# Side-chain replacements in a minibinder against a DUF2442 protein

The target was a DUF2442 domain-containing protein from a Flavobacteriales bacterium, possibly a single domain of it.

Target sequence: MRSSKPGKTTSAKTEGKRPSDPIDRLIIDGGLRIKDVYIRKDLDLLMVVLNNGSTVRSTVSMHRRLKGAKQSVLEQWQLIGGGRGIHWEMLDEDLSLRGFIVDSAMRNAVEELTAPAGRTQRLNPRTTTNPPTG

Starting binder sequence: MTNEEFEKLFKKLSKDNGDMMSEELYEYFKKKYKNDPKKLVKRIYRFYDPGYEPSDEELEEFFKNL

A model of the two together, with the target as the first chain:
């Protein structure tokens, strides 16, 4: 009944019970927004600063429409949707805050799970007080 | 397309993507893509689902079933 997205994977129905997406809730209900963006092509850095003071690290090269652009073009971005996304007019590209968060979370999780035995495990990430990540 | 047609299309796309219609996004996408409906659909789906990039053929089918 509600299957109207074009070309979405045909197996999308197996995901019909997708739990409430906590990232979407942070953005929709929690008001999480992009506040600023710092880009360094020479360092392959795309850093997104959020309105709660957090940052989300990405890379220029992982974004197909950005990786071929010069620094001067990458710098010409604008926030859209009040900070729900970023638009690059010269590249005709829109990237969402959701996408940056998902990509960062995936990378962080992989790093944690593949850390050498030395493990940079933070001791107990948060026994102190604020469990914001969780 | 007309403003009425745009609003109907945008409402459907917003519903397909978590019902995230905000006035700011509505005005942005209207200003930018009202007269390019294929790009509008492509951009909105990719905006809310970064792994999703419909082809031109899928977009044509979307509009035929609209």
């Amino acid at each position: 009944m509600r299957s109207s997205k074009p070309g979405k994977t045909t197996s999308a129905k197996t995901e019909g019970k997708r739990p409430s997406d906590p990232i979407d809730r942070l953005i929709i209900d929690g008001g999480l927004r992009i506040k600023d963006v710092y880009i360094r092509k020479d360092l392959d850095l795309l850093m997104v600063v959020l309105n709660n003071g957090s940052t989300v690290r990405s890379t220029v090269s992982m974004h197909r429409r950005l990786k071929g652009a010069k620094q001067s073009v990458l710098e010409q971005w604008q926030l859209i949707g009040g900070g729900r996304g970023i638009h690059w007019e010269m590249l005709d590209e829109d990237l969402s805050l959701r996408g940056f968060i998902v990509d960062s979370a995936m990378r962080n999780a992989v790093e944690e799970l593949t850390a050498p035995a030395g493990r940079t495990q933070r001791l107990n990430p948060r026994t102190t007080t604020n469990p914001p990540t969780g | 397309m007309t403003n009425e047609e745009f609003e109907k299309l945008f409402k459907k796309l917003s519903k397909d993507n978590g019902d995230m219609m905000s006035e700011e996004l509505y005005e942005y996408f209207k200003k930018k893509y009202k007269n390019d409906p294929k790009k509008l659909v492509k951009r909105i789906y990719r905006f809310y689902d970064p792994g999703y990039e419909p082809s031109d053929e899928e977009l044509e089918e979307f509009f035929k079933n609209l």

All structures and binding effects described here were computed, and experiments might show otherwise.

## Round 1. P50G

The binder's loop residue P50 was replaced by glycine. The starting design had no reliable placement on the target, so the proline had no assignable contacts.

P50G left predicted binding essentially unchanged, and the starting design remained the incumbent. The variant could not be placed reliably either, which left the effect of a more flexible loop unclear.

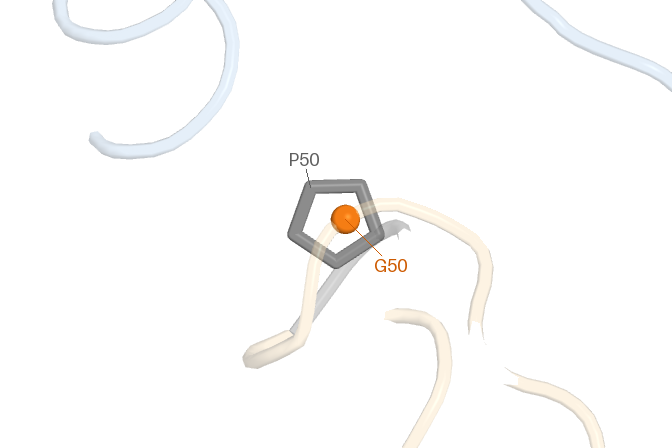
P50G, with the old binder laid onto the new pose, the old side chain gray and the new one orange; no target residue (blue in close-ups) lies near enough to be drawn. The close-ups each come from a single predicted structure, whose polar contacts are dashed; the discussion ignores those that don't recur across predictions.

## Round 2. R43D and Y52D

Aspartate replaced both R43, in the binder's third helix, and Y52, in the loop beyond it. Neither original residue had known partners on the target.

The variant appeared in the model to bind less strongly than the incumbent and was dropped. Its position was again uncertain. The added negative charge may have been unfavorable, but the two replacements could not be assessed separately.

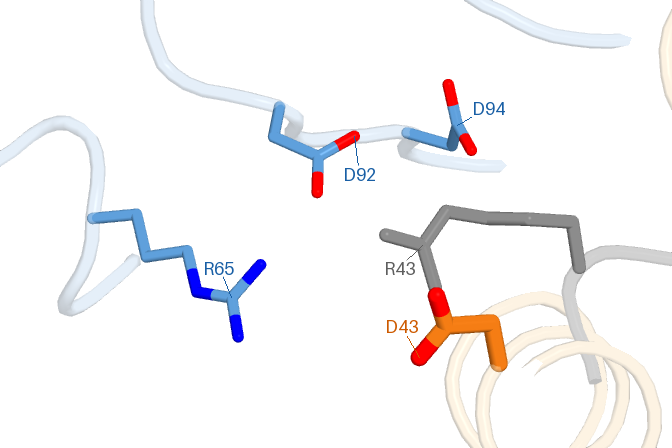
R43D, shown with target residues R65, D92 and D94.

## Round 3. K12E and G18P

K12E reversed a charge in the binder's first helix, and G18P put proline into the following loop. With the incumbent's position unresolved, neither old residue had defined contacts.

The sequence containing both was predicted to bind more tightly and became the incumbent. It adopted a credible pose, in which P18 rested against target I28 and E12 made no lasting contact. Proline may have stiffened the loop while offering a nonpolar surface to this target helix, although neither replacement was tested alone.

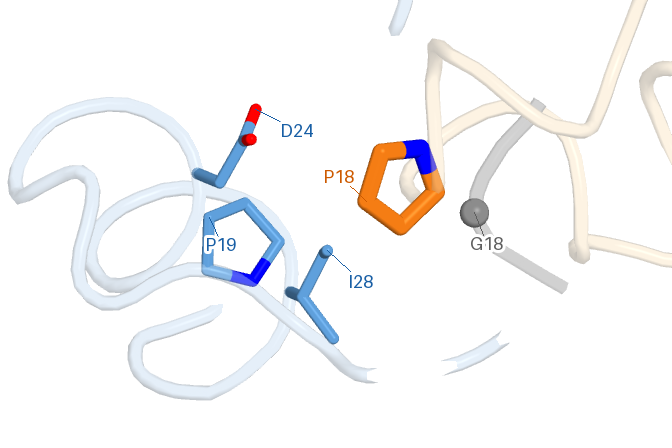
G18P, shown with target residues P19, D24 and I28.

## Round 4. D19G and L25R

The binder's loop residue D19, which lay against target I28 and near the like-charged target D24, became glycine. L25, in the second helix, became arginine; the leucine had nestled against target I80, G81 and R84.

Together the replacements greatly weakened predicted binding and were discarded. No dependable pose remained. Arginine would have brought a positive charge beside target R84 and onto a nonpolar patch, perhaps outweighing any relief from removing the aspartate. The glycine may also have loosened the loop.

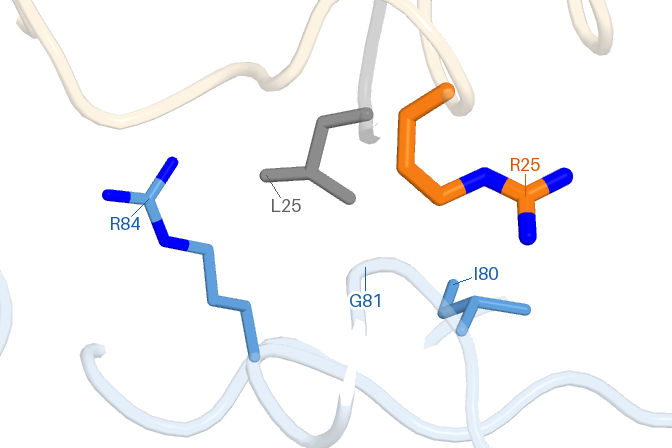
L25R, shown with target residues I80, G81 and R84.

## Round 5. L25A

Binder L25 was shortened to alanine, with no other change. Its side chain had covered target I80, G81 and R84.

The L25A variant was computed to bind far less strongly than the incumbent, which was retained. The binder no longer settled into a clear position. A methyl group probably could not fill the space that leucine occupied, suggesting that this patch was an important hydrophobic anchor.

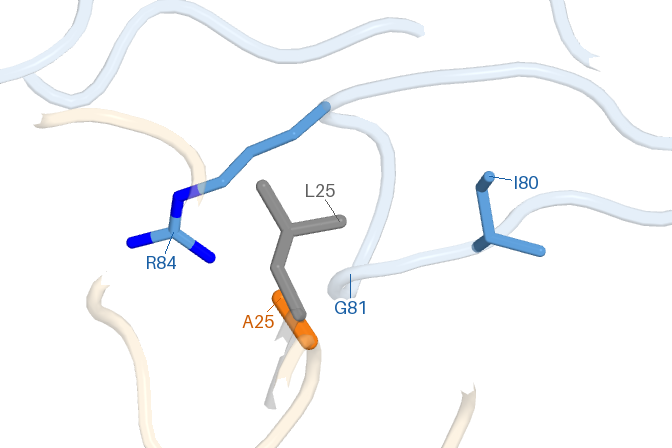
L25A, shown with target residues I80, G81 and R84.

## Round 6. F29L

Leucine replaced F29 in the binder's second helix. The phenylalanine had only grazed target D94.

The sequence containing F29L bound much more loosely in the prediction and was rejected. Its placement became unreliable, a result that so slight a target contact did not explain. The ring may instead have supported the packing of the binder's own helices.

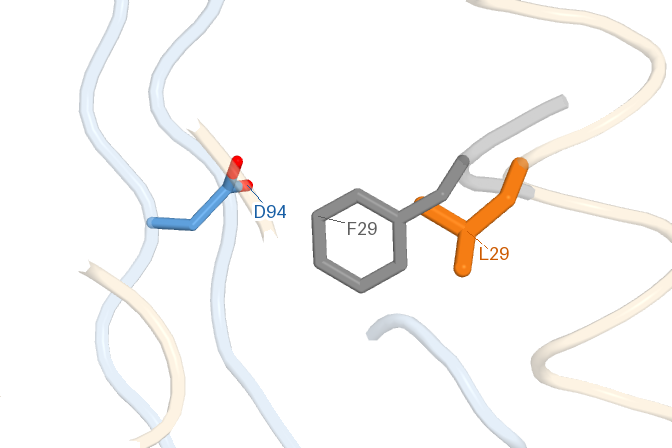
F29L, shown with target residue D94.

## Round 7. F47L

F47, in the binder's third helix, was changed to leucine. It had packed against the target's strand residues I80, G85, D94, L95 and S96, while its backbone formed hydrogen bonds with S96, including one to the target backbone.

F47L sharply weakened modelled binding and was not kept. The variant lacked a well-defined pose. Leucine preserved hydrophobic character, so the site probably depended on the size and flat shape of the aromatic ring.

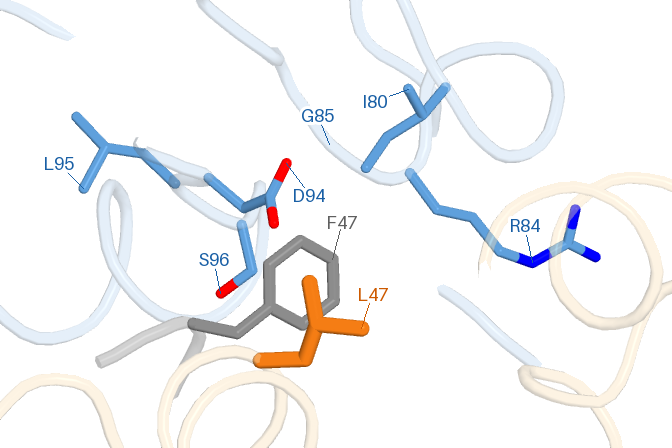
F47L, shown with target residues I80, R84, G85, D94, L95 and S96.

## Round 8. K15A and L25F

K15, in the binder's first helix, became alanine, and L25 became phenylalanine. The lysine had no persistent partner on the target, whereas the leucine sat against target I80, G81 and R84.

The model suggested that this variant bound less strongly than the incumbent, and it was set aside. No trustworthy pose was obtained. A rigid ring may have fitted poorly where leucine had lain, although a contribution from K15A could not be excluded.

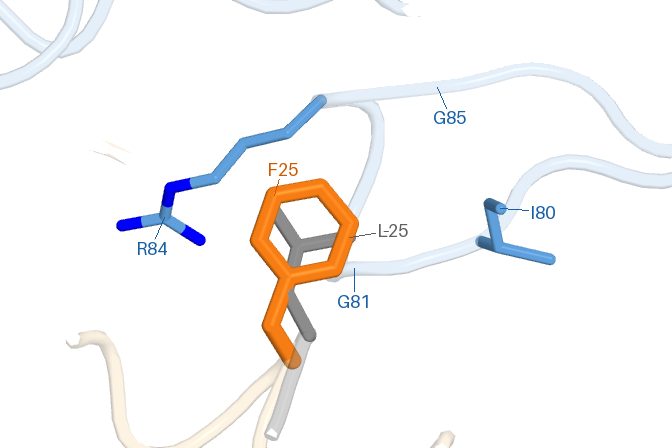
L25F, shown with target residues I80, G81, R84 and G85.

## Round 9. M20L

Leucine replaced M20 in the loop between the binder's first two helices. The methionine had made no consistent contact with the target.

The sequence containing M20L was predicted to bind far more tightly. It became the incumbent, carrying K12E and G18P with it. L20 did not engage the target consistently either, so direct contacts did not account for the gain. The less flexible leucine may have steadied the loop leading into the second helix.

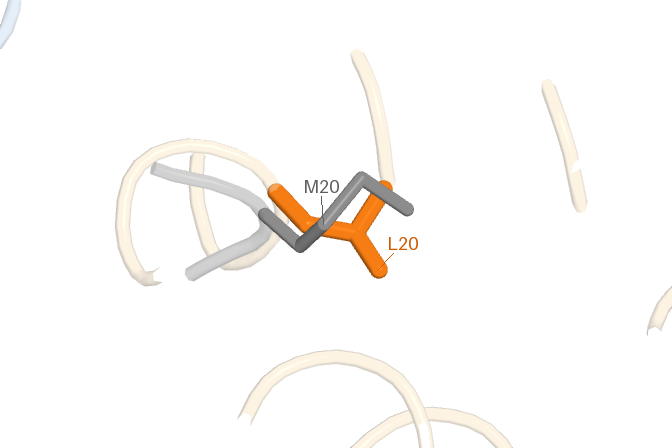
M20L, with no target residue near enough to be drawn.

## Round 10. F47M and Y52W

Binder F47 became methionine, and the loop residue Y52 became tryptophan. F47 had spanned target I80, G85 and D94 to S96, while Y52 had merely brushed target G7.

The pair markedly weakened computed binding, and the incumbent stood. The binder shifted, and W52 found no stable partner. M47 kept the packing on target D94, L95 and S96 and the backbone hydrogen bonds to S96, but lost I80 and G85. This reduced coverage was a plausible cause, although the round did not isolate it.

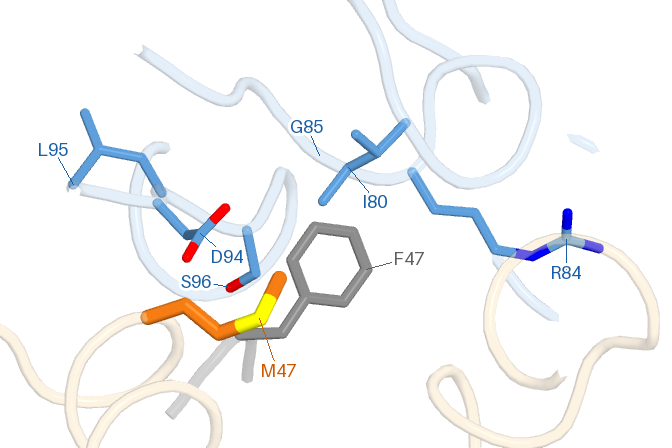
F47M, shown with target residues I80, R84, G85, D94, L95 and S96.

## Round 11. L25I and K32E

Two positions in the binder's second helix were changed, L25 to isoleucine and K32 to glutamate. L25 had contacted target I80, G81 and R84, and K32 had formed a salt bridge with target E89.

This variant appeared to bind much less strongly than the incumbent in the prediction and was discarded. It could not be positioned with confidence. Isoleucine branches closer to the backbone than leucine and may have fitted the patch poorly, while glutamate could have turned the attraction to E89 into repulsion. Either or both might have been responsible.

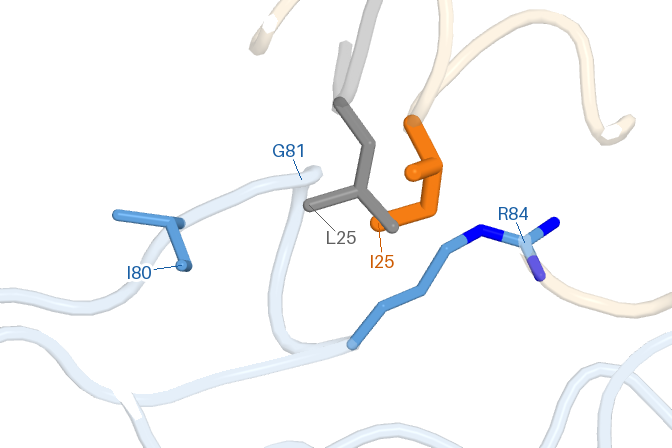
L25I, shown with target residues I80, G81 and R84.

## Round 12. Y33F

Y33F removed a hydroxyl group from the binder's second helix. The tyrosine had made only marginal contact with target D92 and D94.

The sequence containing Y33F was modelled as binding more tightly and became the incumbent, retaining the earlier accepted replacements. F33 had no sustained target contact, but the pose shifted, and binder R43 gained packing and a salt bridge with target D94. Removing the hydroxyl may have allowed the arginine to approach this acidic strand more closely.

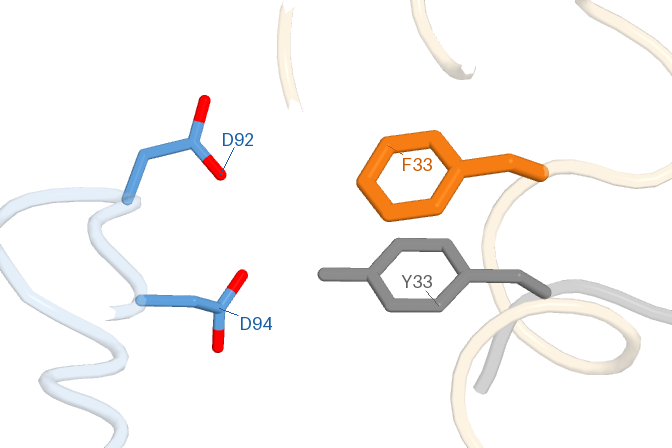
Y33F, shown with target residues D92 and D94.

## Round 13. Y48W

Y48, in the binder's third helix, was enlarged to tryptophan. The tyrosine had lain against target S96 and R98.

Y48W greatly weakened predicted binding and was rejected. W48 retained R98 but lost S96, and the binder moved. The backbone-to-backbone hydrogen bond between binder F47 and target S96 disappeared, as did the packing of binder P50 on target L95.

Binder P18, D19 and K32 gained contacts with target I28, I27 and E89, respectively, but these evidently did not compensate. The larger ring probably pushed the end of the helix away from the target strand.

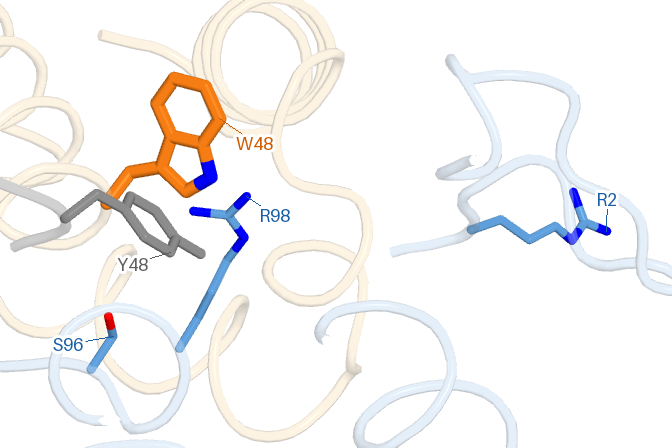
Y48W, shown with target residues R2, S96 and R98.

## Round 14. Y28K

Lysine replaced Y28 in the binder's second helix. The tyrosine had packed on target I80 and D94 and formed hydrogen bonds with target H87 and D94.

The Y28K variant was expected to bind far less strongly than the incumbent and was not carried forward. K28 kept the I80 contact and a hydrogen bond to H87, but exchanged the packing on D94 for a salt bridge. Binder K32 also gained a salt bridge, with target D92.

Meanwhile, binder E24 lost its salt bridge with target R84, and binder R46 its hydrogen bond to the backbone of target D92. Charge pairing by a flexible chain seemed a poor substitute for a ring that both packed and held a hydroxyl in place.

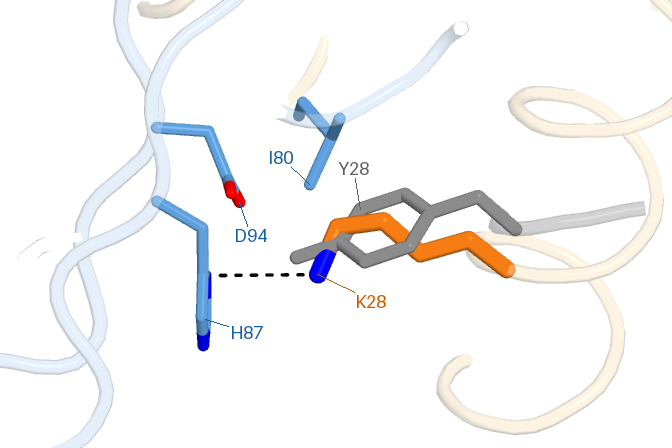
Y28K, shown with target residues I80, H87 and D94.

## Round 15. F47M

Methionine was introduced at binder position 47, this time alone. The incumbent's phenylalanine had covered target I80, G85, D94, L95 and S96, with its backbone hydrogen-bonded to S96.

The sequence containing F47M bound much more loosely in the model and was dropped. M47 again lost I80 and G85 while keeping its other contacts. As the pose shifted, binder P18 reached target I28, but binder R46 lost its hydrogen bond to the target D92 backbone, and binder P50 left target L95.

F47M was thus damaging without Y52W. Taken with F47L, it suggested that an aliphatic chain could not match the ring's coverage of the target strands.

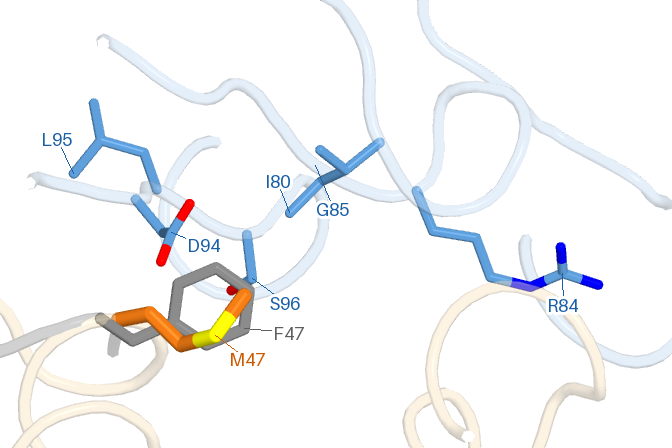
F47M, shown with target residues I80, R84, G85, D94, L95 and S96.

## Round 16. D16A

D16, in the loop after the binder's first helix, became alanine. The aspartate had lightly touched target R2 and T9.

D16A left computed binding about the same, so the incumbent was kept. The pose shifted, and A16 made no regular target contact. The glancing interactions with the target's N-terminal segment had probably contributed little.

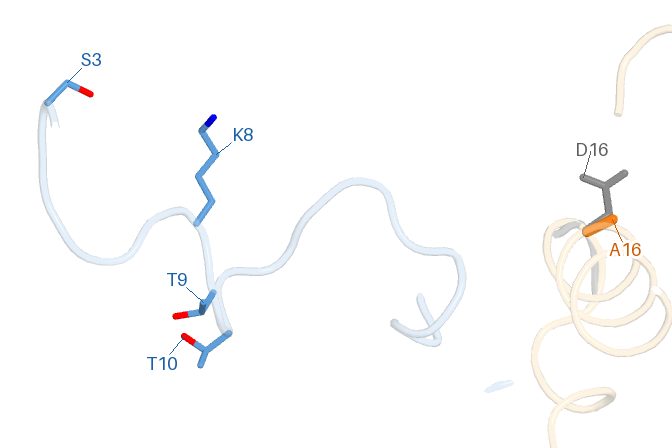
D16A, shown with target residues S3, K8, T9 and T10.

## Round 17. P18I

Isoleucine replaced the binder's loop residue P18, which in the incumbent rested on target D24.

The P18I variant was predicted to bind less strongly than the incumbent and was not adopted. I18 touched both target D24 and I28, but the binder shifted and its L25 lost contact with target I80. Proline's restraint of the loop may have mattered more than the additional nonpolar contact.

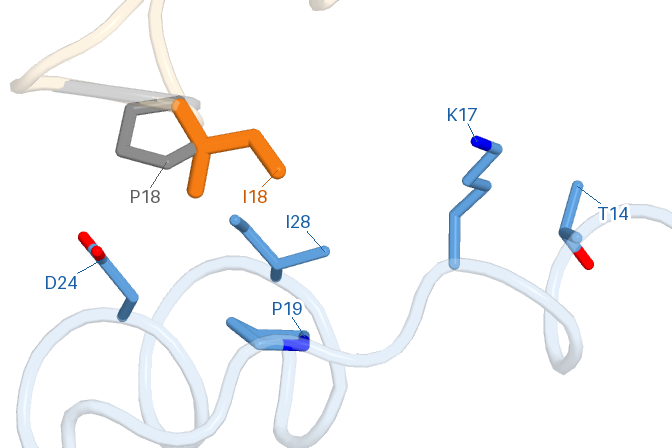
P18I, shown with target residues T14, K17, P19, D24 and I28.

## Final design

The best design overall came from round 12 and carried K12E, G18P, M20L and Y33F. It had a confidently modelled interface and was predicted to bind far more strongly than the starting sequence.

Final binder sequence: MTNEEFEKLFKELSKDNPDLMSEELYEYFKKKFKNDPKKLVKRIYRFYDPGYEPSDEELEEFFKNL

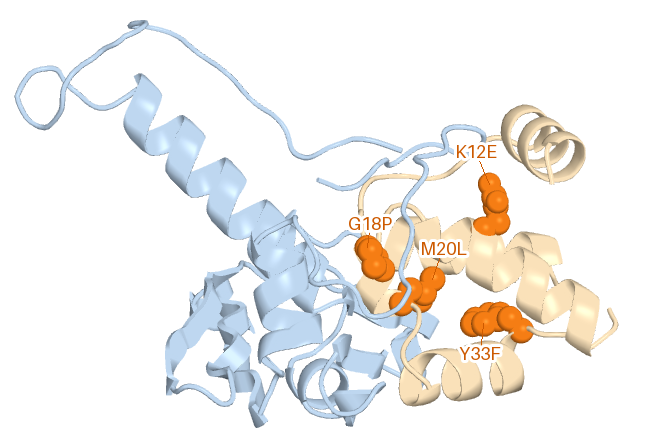
The final complex, with the target pale blue, the binder pale orange and the side chains that differ from the start as orange spheres.

## What the predictions favored

The predictions favored closely fitted side chains over the target's strands. At binder position 47, phenylalanine covered target I80, G85 and D94 to S96 and made backbone hydrogen bonds to S96. Leucine suited position 25, against target I80, G81 and R84. Tyrosine suited position 28, where it combined packing with hydrogen bonds to target H87 and D94, and position 48, beside target S96 and R98.

Complementary charges surrounded this core, although none was tested in isolation. Binder K39, R43 and R46 paired with the target's acidic D92 to D94 stretch, while binder E24 and E53 paired with target R84 and R64, respectively. Binder P18, L20, F29 and F33 were also preferred, probably for shaping or positioning the binder, since they touched the target little or only at the periphery.

The predictions argued against aliphatic replacements for binder F47 or F29, shrinking L25, enlarging Y48 and exchanging Y28 for lysine. New peripheral contacts or salt bridges did not pay when they came at the expense of the fit along the target's strands.